Engineer: The target is a bacterial GIY-YIG nuclease family protein, possibly a single domain of it. The site spans a helix, a strand and nearby loops, and the binder is a nanobody.

Target sequence: MVPCSPSVRPVRLDCVHRCCDRVFQVSDKYYVYILRAIGDPDRTYMGLTTDVDRRIAEHNSGSQMHTKRYVPWELLTYVVFSEKRKATDFEKYLKSSSGRAFMKKRLL

Starting nanobody: QVQLQESGGGLVQAGGSLRLSCAASGSISDDYMMTWYRQAPGKQREWVATMDSDGNLYYASSVEGRFTLSRDNAKNTVYLQMNSLKPEDTAVYYCNLKELLDHYWGQGTQVTVSS

The two are predicted to dock like this:
Amino acid sequence: MVPCSPSVRPVRLDCVHRCCDRVFQVSDKYYVYILRAIGDPDRTYMGLTTDVDRRIAEHNSGSQMHTKRYVPWELLTYVVFSEKRKATDFEKYLKSSSGRAFMKKRLL
Amino acid sequence: QVQLQESGGGLVQAGGSLRLSCAASGSISDDYMMTWYRQAPGKQREWVATMDSDGNLYYASSVEGRFTLSRDNAKNTVYLQMNSLKPEDTAVYYCNLKELLDHYWGQGTQVTVSS
């Protein structure tokens, strides 16, 4: 039986049963993603999106000023957050000097 | 489970042509990249060409103008047309499919270009 509890958060998406539909709200997931240039593997790019597949396609289209020079890009890894603020804080951290060191040692 | 099968390799004289095929079977999303790599003995694997899910084509500078990617959507097959082949193109050619974070590899096909 799929668990459906009256204690479900009223604005959250993760109810899958009929008793949870009343409190259902679509919420996005927030992805802090890291790309690697296929032709230059030492080159990486990081960003934040709600749709990783769409965002990679945009980078590879050559329309994105910061990434167009090194197309094609592939997804290397991502971290997903349920709260936008945590994702934005993490992206900001990874762009700092200490965050870049963490990224190189733990994520890349 | 995705499986890839390369074919079309062989021995050819310099200046000649070959067409490699990479056929994919199994369940594949629409959002994948198909990449050709090559590896000569004792060397690191080298990127050759990539086709993304939108059909955009990317080539390494060493092969641009000589190699051409194409796709047959009905057969889930990507082709690498290799023209004006040089002895330096001698390698095992591997196709790679990347679907999100998953990589799938073929077994490779040998291309040998004699001078």

Analyst: The structures are computed, so every binding effect is a prediction rather than a measurement. Numbering runs sequentially along each chain, without an antibody scheme. Each trial is compared with the reference, the best design so far.

Engineer: The first trial pairs Thr35Val in CDR1 with Leu101Asp in CDR3. Thr35 grazes target Ile38, and Leu101 rests on target Leu75. Is this a better binder than the reference?

Analyst: No, it is predicted to be poorer, with no reliable bound pose. A charge beside hydrophobic Leu75 may be costly, but either change could be responsible.

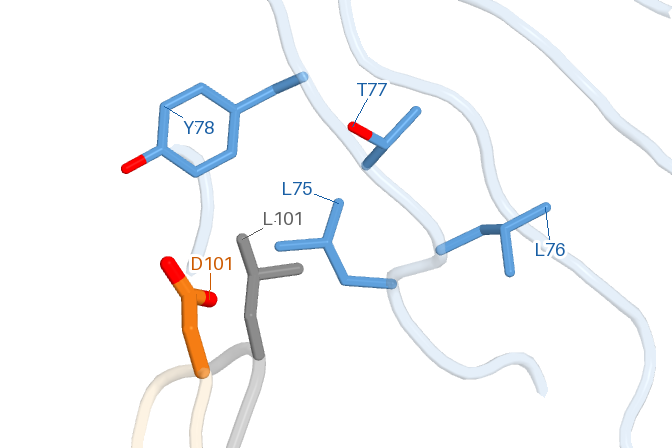
Leu101Asp overlaid on the reference pose, with the old side chain gray, the new one orange, and target Leu75 to Tyr78 blue. Each close-up shows one of several predicted models, with close polar atoms joined by dashes; a bond that most other predictions lack is treated as absent in the text.

Engineer: In CDR2, Thr50 sits against target Pro72, and Asp52 brushes target Asn60. What do Thr50Phe and Asp52Tyr do to affinity?

Analyst: They lower predicted affinity and leave the pose uncertain. Two added rings may crowd this patch.

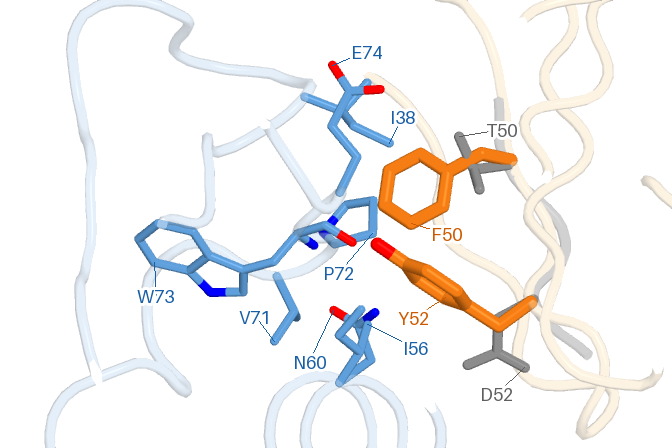
Thr50Phe and Asp52Tyr overlaid on the reference pose, near target Asn60 and Pro72.

Engineer: Also in CDR2, Asp54 skims target Ala57, while Tyr58 lies against target Val71 and Pro72 and hydrogen-bonds to the target's Asn60 backbone. Tell me if Asp54Glu with Tyr58Gln compromises binding.

Analyst: Yes, predicted binding is compromised, and no dependable pose emerges. Losing the ring is a plausible cause, though this pair cannot isolate it.

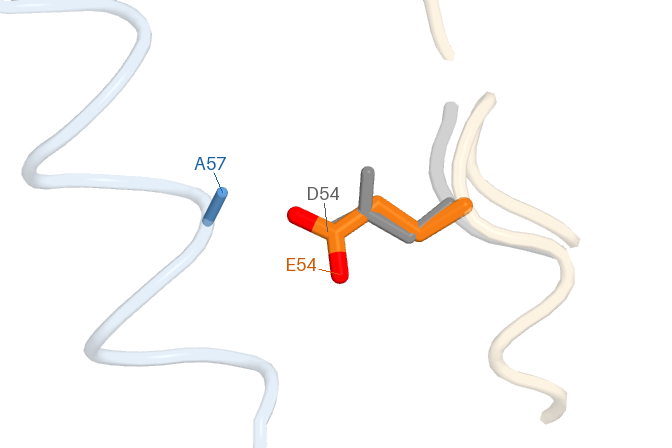
Asp54Glu overlaid on the reference pose, near target Ala57.

Engineer: Give a verdict on Tyr58Met alone, replacing that ring on the target loop: tighter, looser or the same?

Analyst: Looser, as modelled, with no trustworthy placement. Methionine is hydrophobic but flexible, so the loop may need a flatter, stiffer partner.

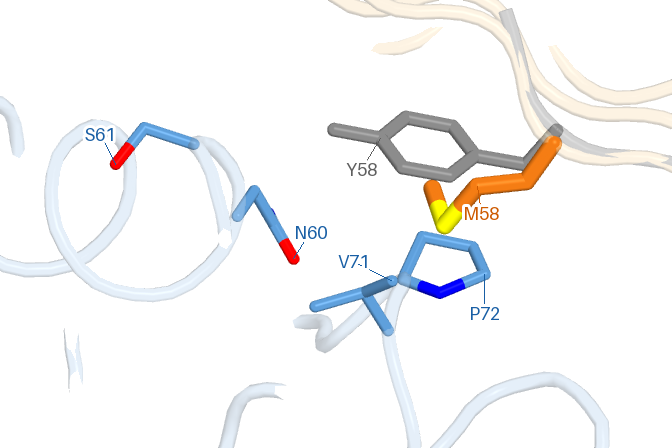
Tyr58Met overlaid on the reference pose, near target Val71 and Pro72.

Engineer: Would Tyr58Ser, at the same contact, make binding worse or better?

Analyst: Worse, by prediction, and the pose is unresolved. Serine keeps a hydroxyl but is probably too short to cover target Val71 and Pro72.

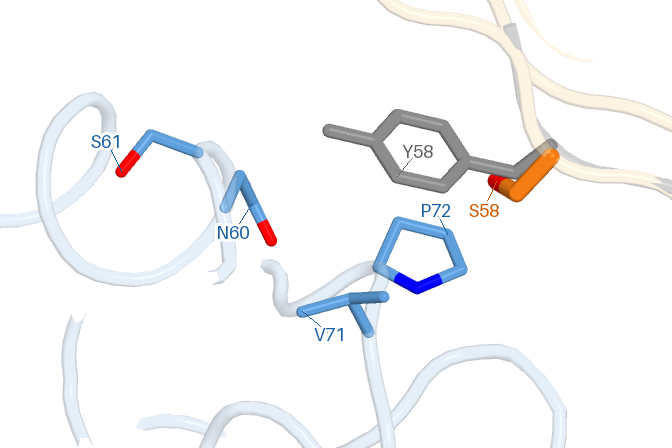
Tyr58Ser overlaid on the reference pose, near target Asn60, Val71 and Pro72.

Engineer: Asp31 in CDR1 sits near target Asp53, a like charge. Does Asp31Tyr, together with Tyr58Arg at the loop contact, make a better binder?

Analyst: No, a poorer one is expected, without a convincing pose. Any relief of repulsion may be outweighed by losing the ring at 58.

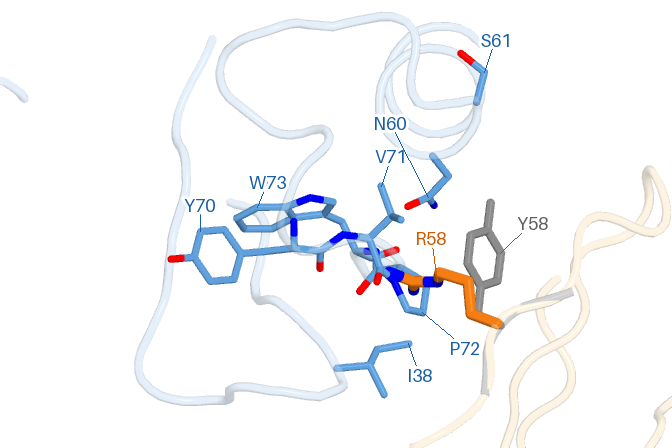
Tyr58Arg overlaid on the reference pose, near target Asn60, Val71 and Pro72.

Engineer: Met33 in CDR1 leans on target Glu74. What does Met33Thr do to affinity?

Analyst: It lowers computed affinity, and the binder cannot be placed reliably. Shorter, more polar threonine probably fills this space less well.

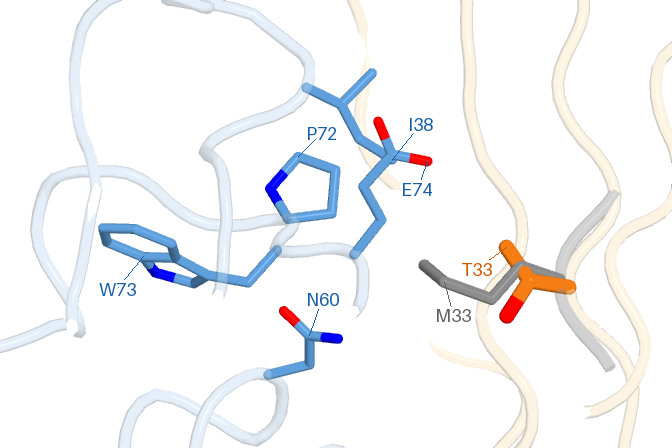
Met33Thr overlaid on the reference pose, near target Ile38, Pro72 and Glu74.

Engineer: Tell me if Asp31Asn, replacing the acid beside target Asp53, compromises binding.

Analyst: It doesn't; it strengthens predicted binding and becomes the reference. Asn31 settles against Asp53, while binder Met33 and framework Tyr37 gain contact with target Ile38. Asparagine is similar in size but neutral, so relief of repulsion is the likely reason.

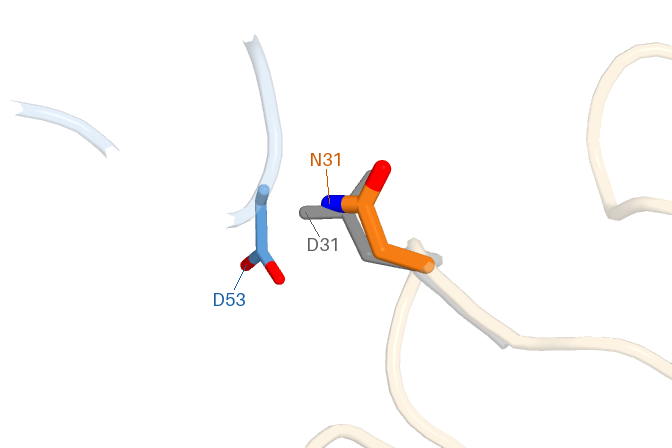
Asp31Asn beside target Asp53.

Engineer: In this reference, Met33 contacts target Ile38 and Pro72. Your verdict on Met33Leu: tighter, looser or the same?

Analyst: Tighter, as predicted, so it is kept. Leu33 meets target Glu74, and Leu100 in CDR3 gains contact with target Asp53. Unlike threonine, leucine preserves hydrophobic bulk, and its shape may seat the binder better.

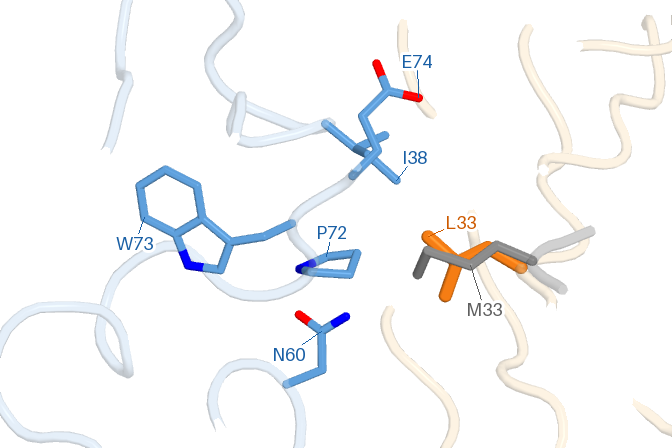
Met33Leu near target Ile38, Pro72 and Glu74.

Engineer: Tyr58 still holds the target loop, and Leu100 nestles against target Val52, Asp53 and Leu75. Would Tyr58Leu with Leu100Ser be worse or better?

Analyst: Far worse in the prediction, with no credible pose. The pair probably weakens two packing patches at once, though their shares are unknown.

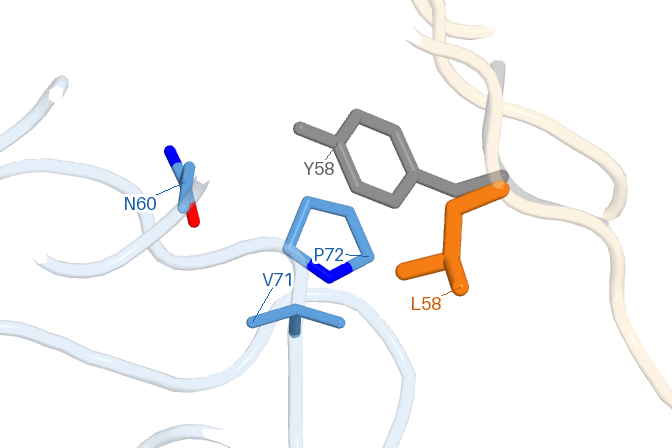
Tyr58Leu overlaid on the reference pose, near target Asn60, Val71 and Pro72.

Engineer: Neither Asp30 in CDR1 nor Asp52 in CDR2 now touches the target consistently. Is the version with Asp30Ser and Asp52Thr a better binder?

Analyst: Yes, it is predicted to be better, and both changes carry forward. Ser30 makes no lasting contact and Thr52 only brushes target Asn60, so contacts explain little. Shedding negative charge may suit a site containing Asp53 and Glu74.

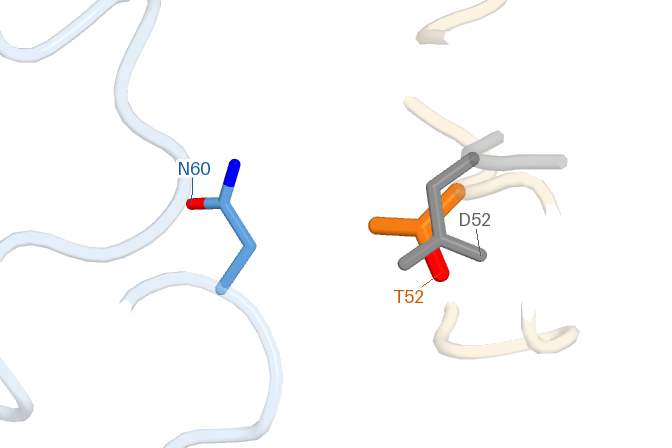
Asp52Thr near target Asn60.

Engineer: Binder Thr50 and Tyr58 both meet target Pro72. What do Thr50Trp and Tyr58Gln do to affinity?

Analyst: They lower predicted affinity sharply. Trp50 covers target Val71 and Pro72, but Gln58 hardly reaches Val71. Binder Leu33 shifts from target Glu74 to Pro72, framework Trp47 loses Pro72, and binder Lys98 loses its hydrogen bond to target Leu75. A ring at 50 apparently cannot replace the one at 58.

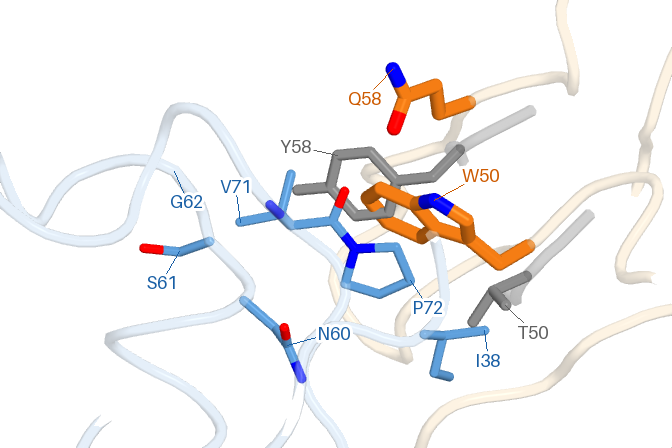
Thr50Trp and Tyr58Gln near target Asn60, Val71 and Pro72.

Engineer: In the reference, Lys98 in CDR3 hydrogen-bonds to the target's Leu75 backbone. Tell me if Lys98Phe compromises binding.

Analyst: Yes, modelled binding is severely compromised. Phe98 lies against target Glu74 and Leu75, and binder His103 gains a hydrogen bond to Glu74, but binder Leu100 loses target Asp53. This acidic stretch of strand probably prefers a positive hydrogen-bond donor.

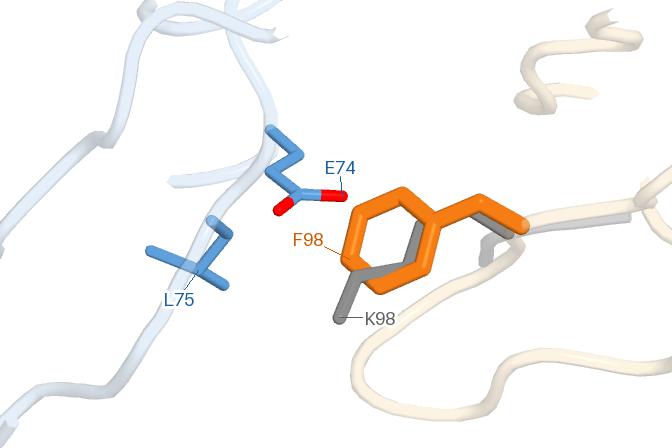
Lys98Phe beside target Glu74 and Leu75.

Engineer: Tyr58Phe removes the hydroxyl from the residue bonded to the target's Asn60 backbone. Tighter, looser or the same?

Analyst: About the same by prediction, so the reference keeps tyrosine. Phe58 loses the hydrogen bond but still covers target Val71 and Pro72. Set beside methionine and serine, this suggests the ring is what matters, and aromatic faces commonly pair well with proline.

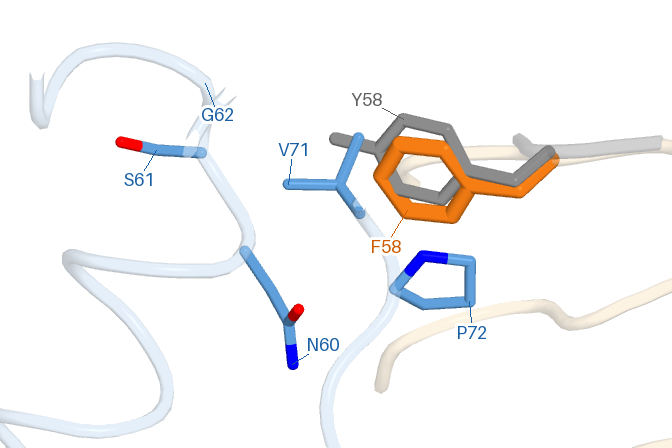
Tyr58Phe near target Asn60, Val71 and Pro72.

Engineer: Binder Asp54 grazes target Ala57, and binder Leu100 contacts target Val52, Asp53 and Leu75. Would Asp54Tyr with Leu100Tyr make binding worse or better?

Analyst: Worse, as computed. Yet Tyr54 rests on Ala57, Tyr100 keeps leucine's partners and adds target Tyr78, and binder His103 hydrogen-bonds to target Glu74. These contacts do not explain the decline.

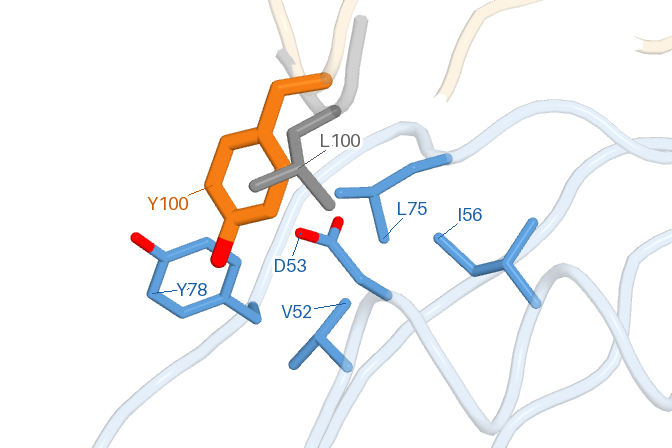
Leu100Tyr near target Val52, Asp53, Leu75 and Tyr78.

Engineer: Asn56 in CDR2 lightly touches target Asn60 and Ser61. Is the Asn56Ser version a better binder than the reference?

Analyst: No, it is predicted to be poorer. Ser56 has no persistent target contact, so asparagine's extra reach may be useful.

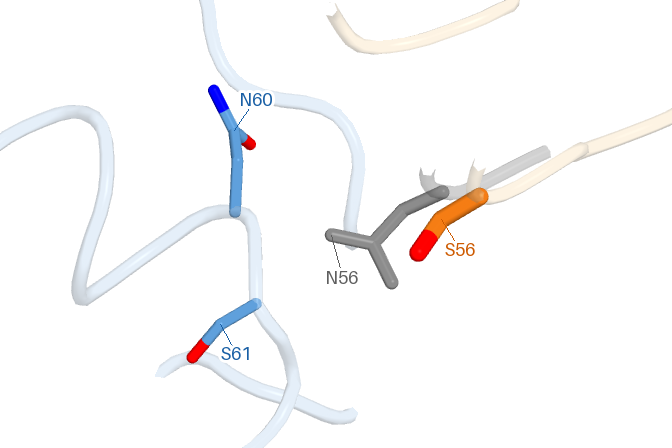
Asn56Ser near target Asn60 and Ser61.

Engineer: Asp102 in CDR3 has no stable contact with the target. What does Asp102Glu do to affinity?

Analyst: Nothing meaningful; predicted affinity holds steady, and the reference stays. Glu102 also stands clear, although binder Lys98 gains a salt bridge to target Glu74. Keeping the same charge outside the interface probably alters little.

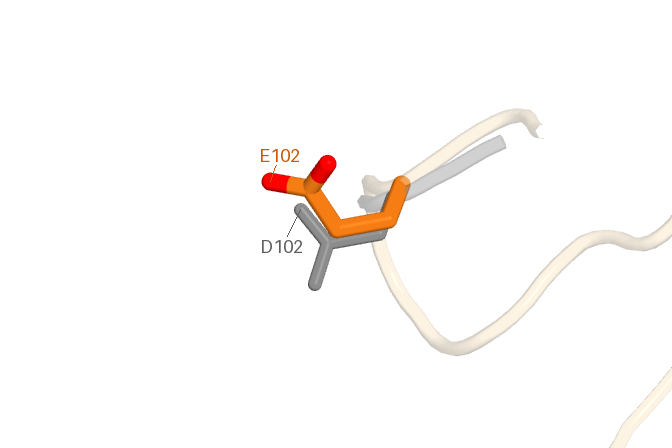
Asp102Glu, with no target residue close enough to draw.

Engineer: Binder Asn31 rests against target Asp53, while Glu99 in CDR3 makes no regular target contact. Tell me if Asn31His with Glu99Arg compromises binding.

Analyst: It doesn't; predicted binding strengthens, and both changes join the reference. His31 spans target Asp53 and Ala57, while Arg99 stays clear. Binder Leu33 loses target Glu74, and binder Lys98 loses its backbone hydrogen bond, so that bond seems dispensable. Broader helix contact or a more positive charge could explain the gain.

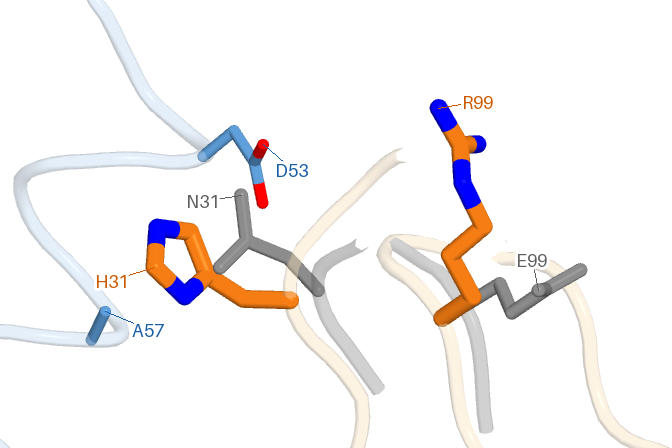
Asn31His and Glu99Arg, with target Asp53 and Ala57.

Engineer: Binder Leu101 still sits on target Leu75. Give a verdict on Leu101Gly: tighter, looser or the same?

Analyst: Looser, in the prediction. Gly101 scarcely meets Leu75, and binder Leu100 loses that contact too. Glycine removes hydrophobic surface and may make CDR3 more mobile.

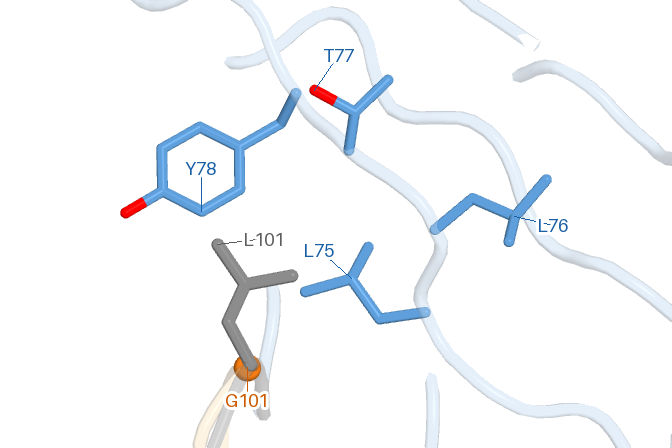
Leu101Gly near target Leu75, Leu76, Thr77 and Tyr78.

Engineer: Which design is best overall?

Analyst: The one carrying Asp30Ser, Asp31His, Met33Leu, Asp52Thr and Glu99Arg. It is predicted to bind far better than the start, with a confidently modelled interface.

Final sequence: QVQLQESGGGLVQAGGSLRLSCAASGSISSHYLMTWYRQAPGKQREWVATMTSDGNLYYASSVEGRFTLSRDNAKNTVYLQMNSLKPEDTAVYYCNLKRLLDHYWGQGTQVTVSS

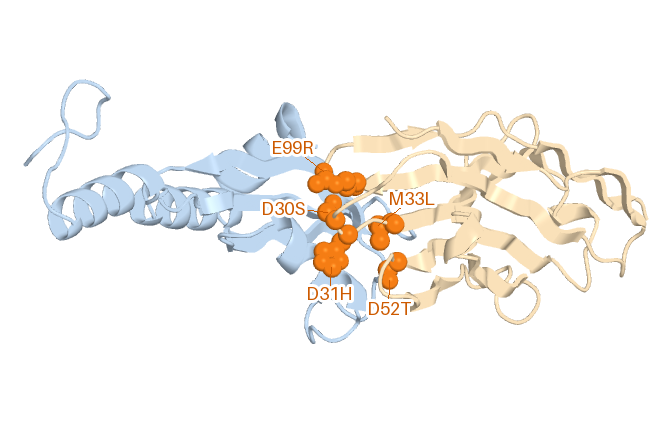
The final complex, with the target pale blue, the binder pale orange, and side chains that differ from the start as orange spheres.

Engineer: What does this target want from a binder?

Analyst: The predictions favor an aromatic ring, tyrosine or phenylalanine, at binder position 58 against target Val71 and Pro72. Around it, binder Thr50 meets Pro72, framework Trp47 covers target Ile38, Gly39 and Pro72, and framework Tyr37 touches Ile38, though neither framework residue is varied here.

In CDR3, they favor Lys98, which ends up salt-bridged to target Glu74, and leucines at 100 and 101 over target Leu75. Elsewhere on the binder, they favor leucine at 33, asparagine at 56, a non-acidic residue such as asparagine or histidine at 31 facing target Asp53, and probably less negative charge overall.

They argue against losing the ring at 58, replacing Lys98 with a hydrophobic ring, or stripping the side chain from 101. Added aromatics at 50, 52, 54 and 100 also look unfavorable, although that evidence comes only from paired changes.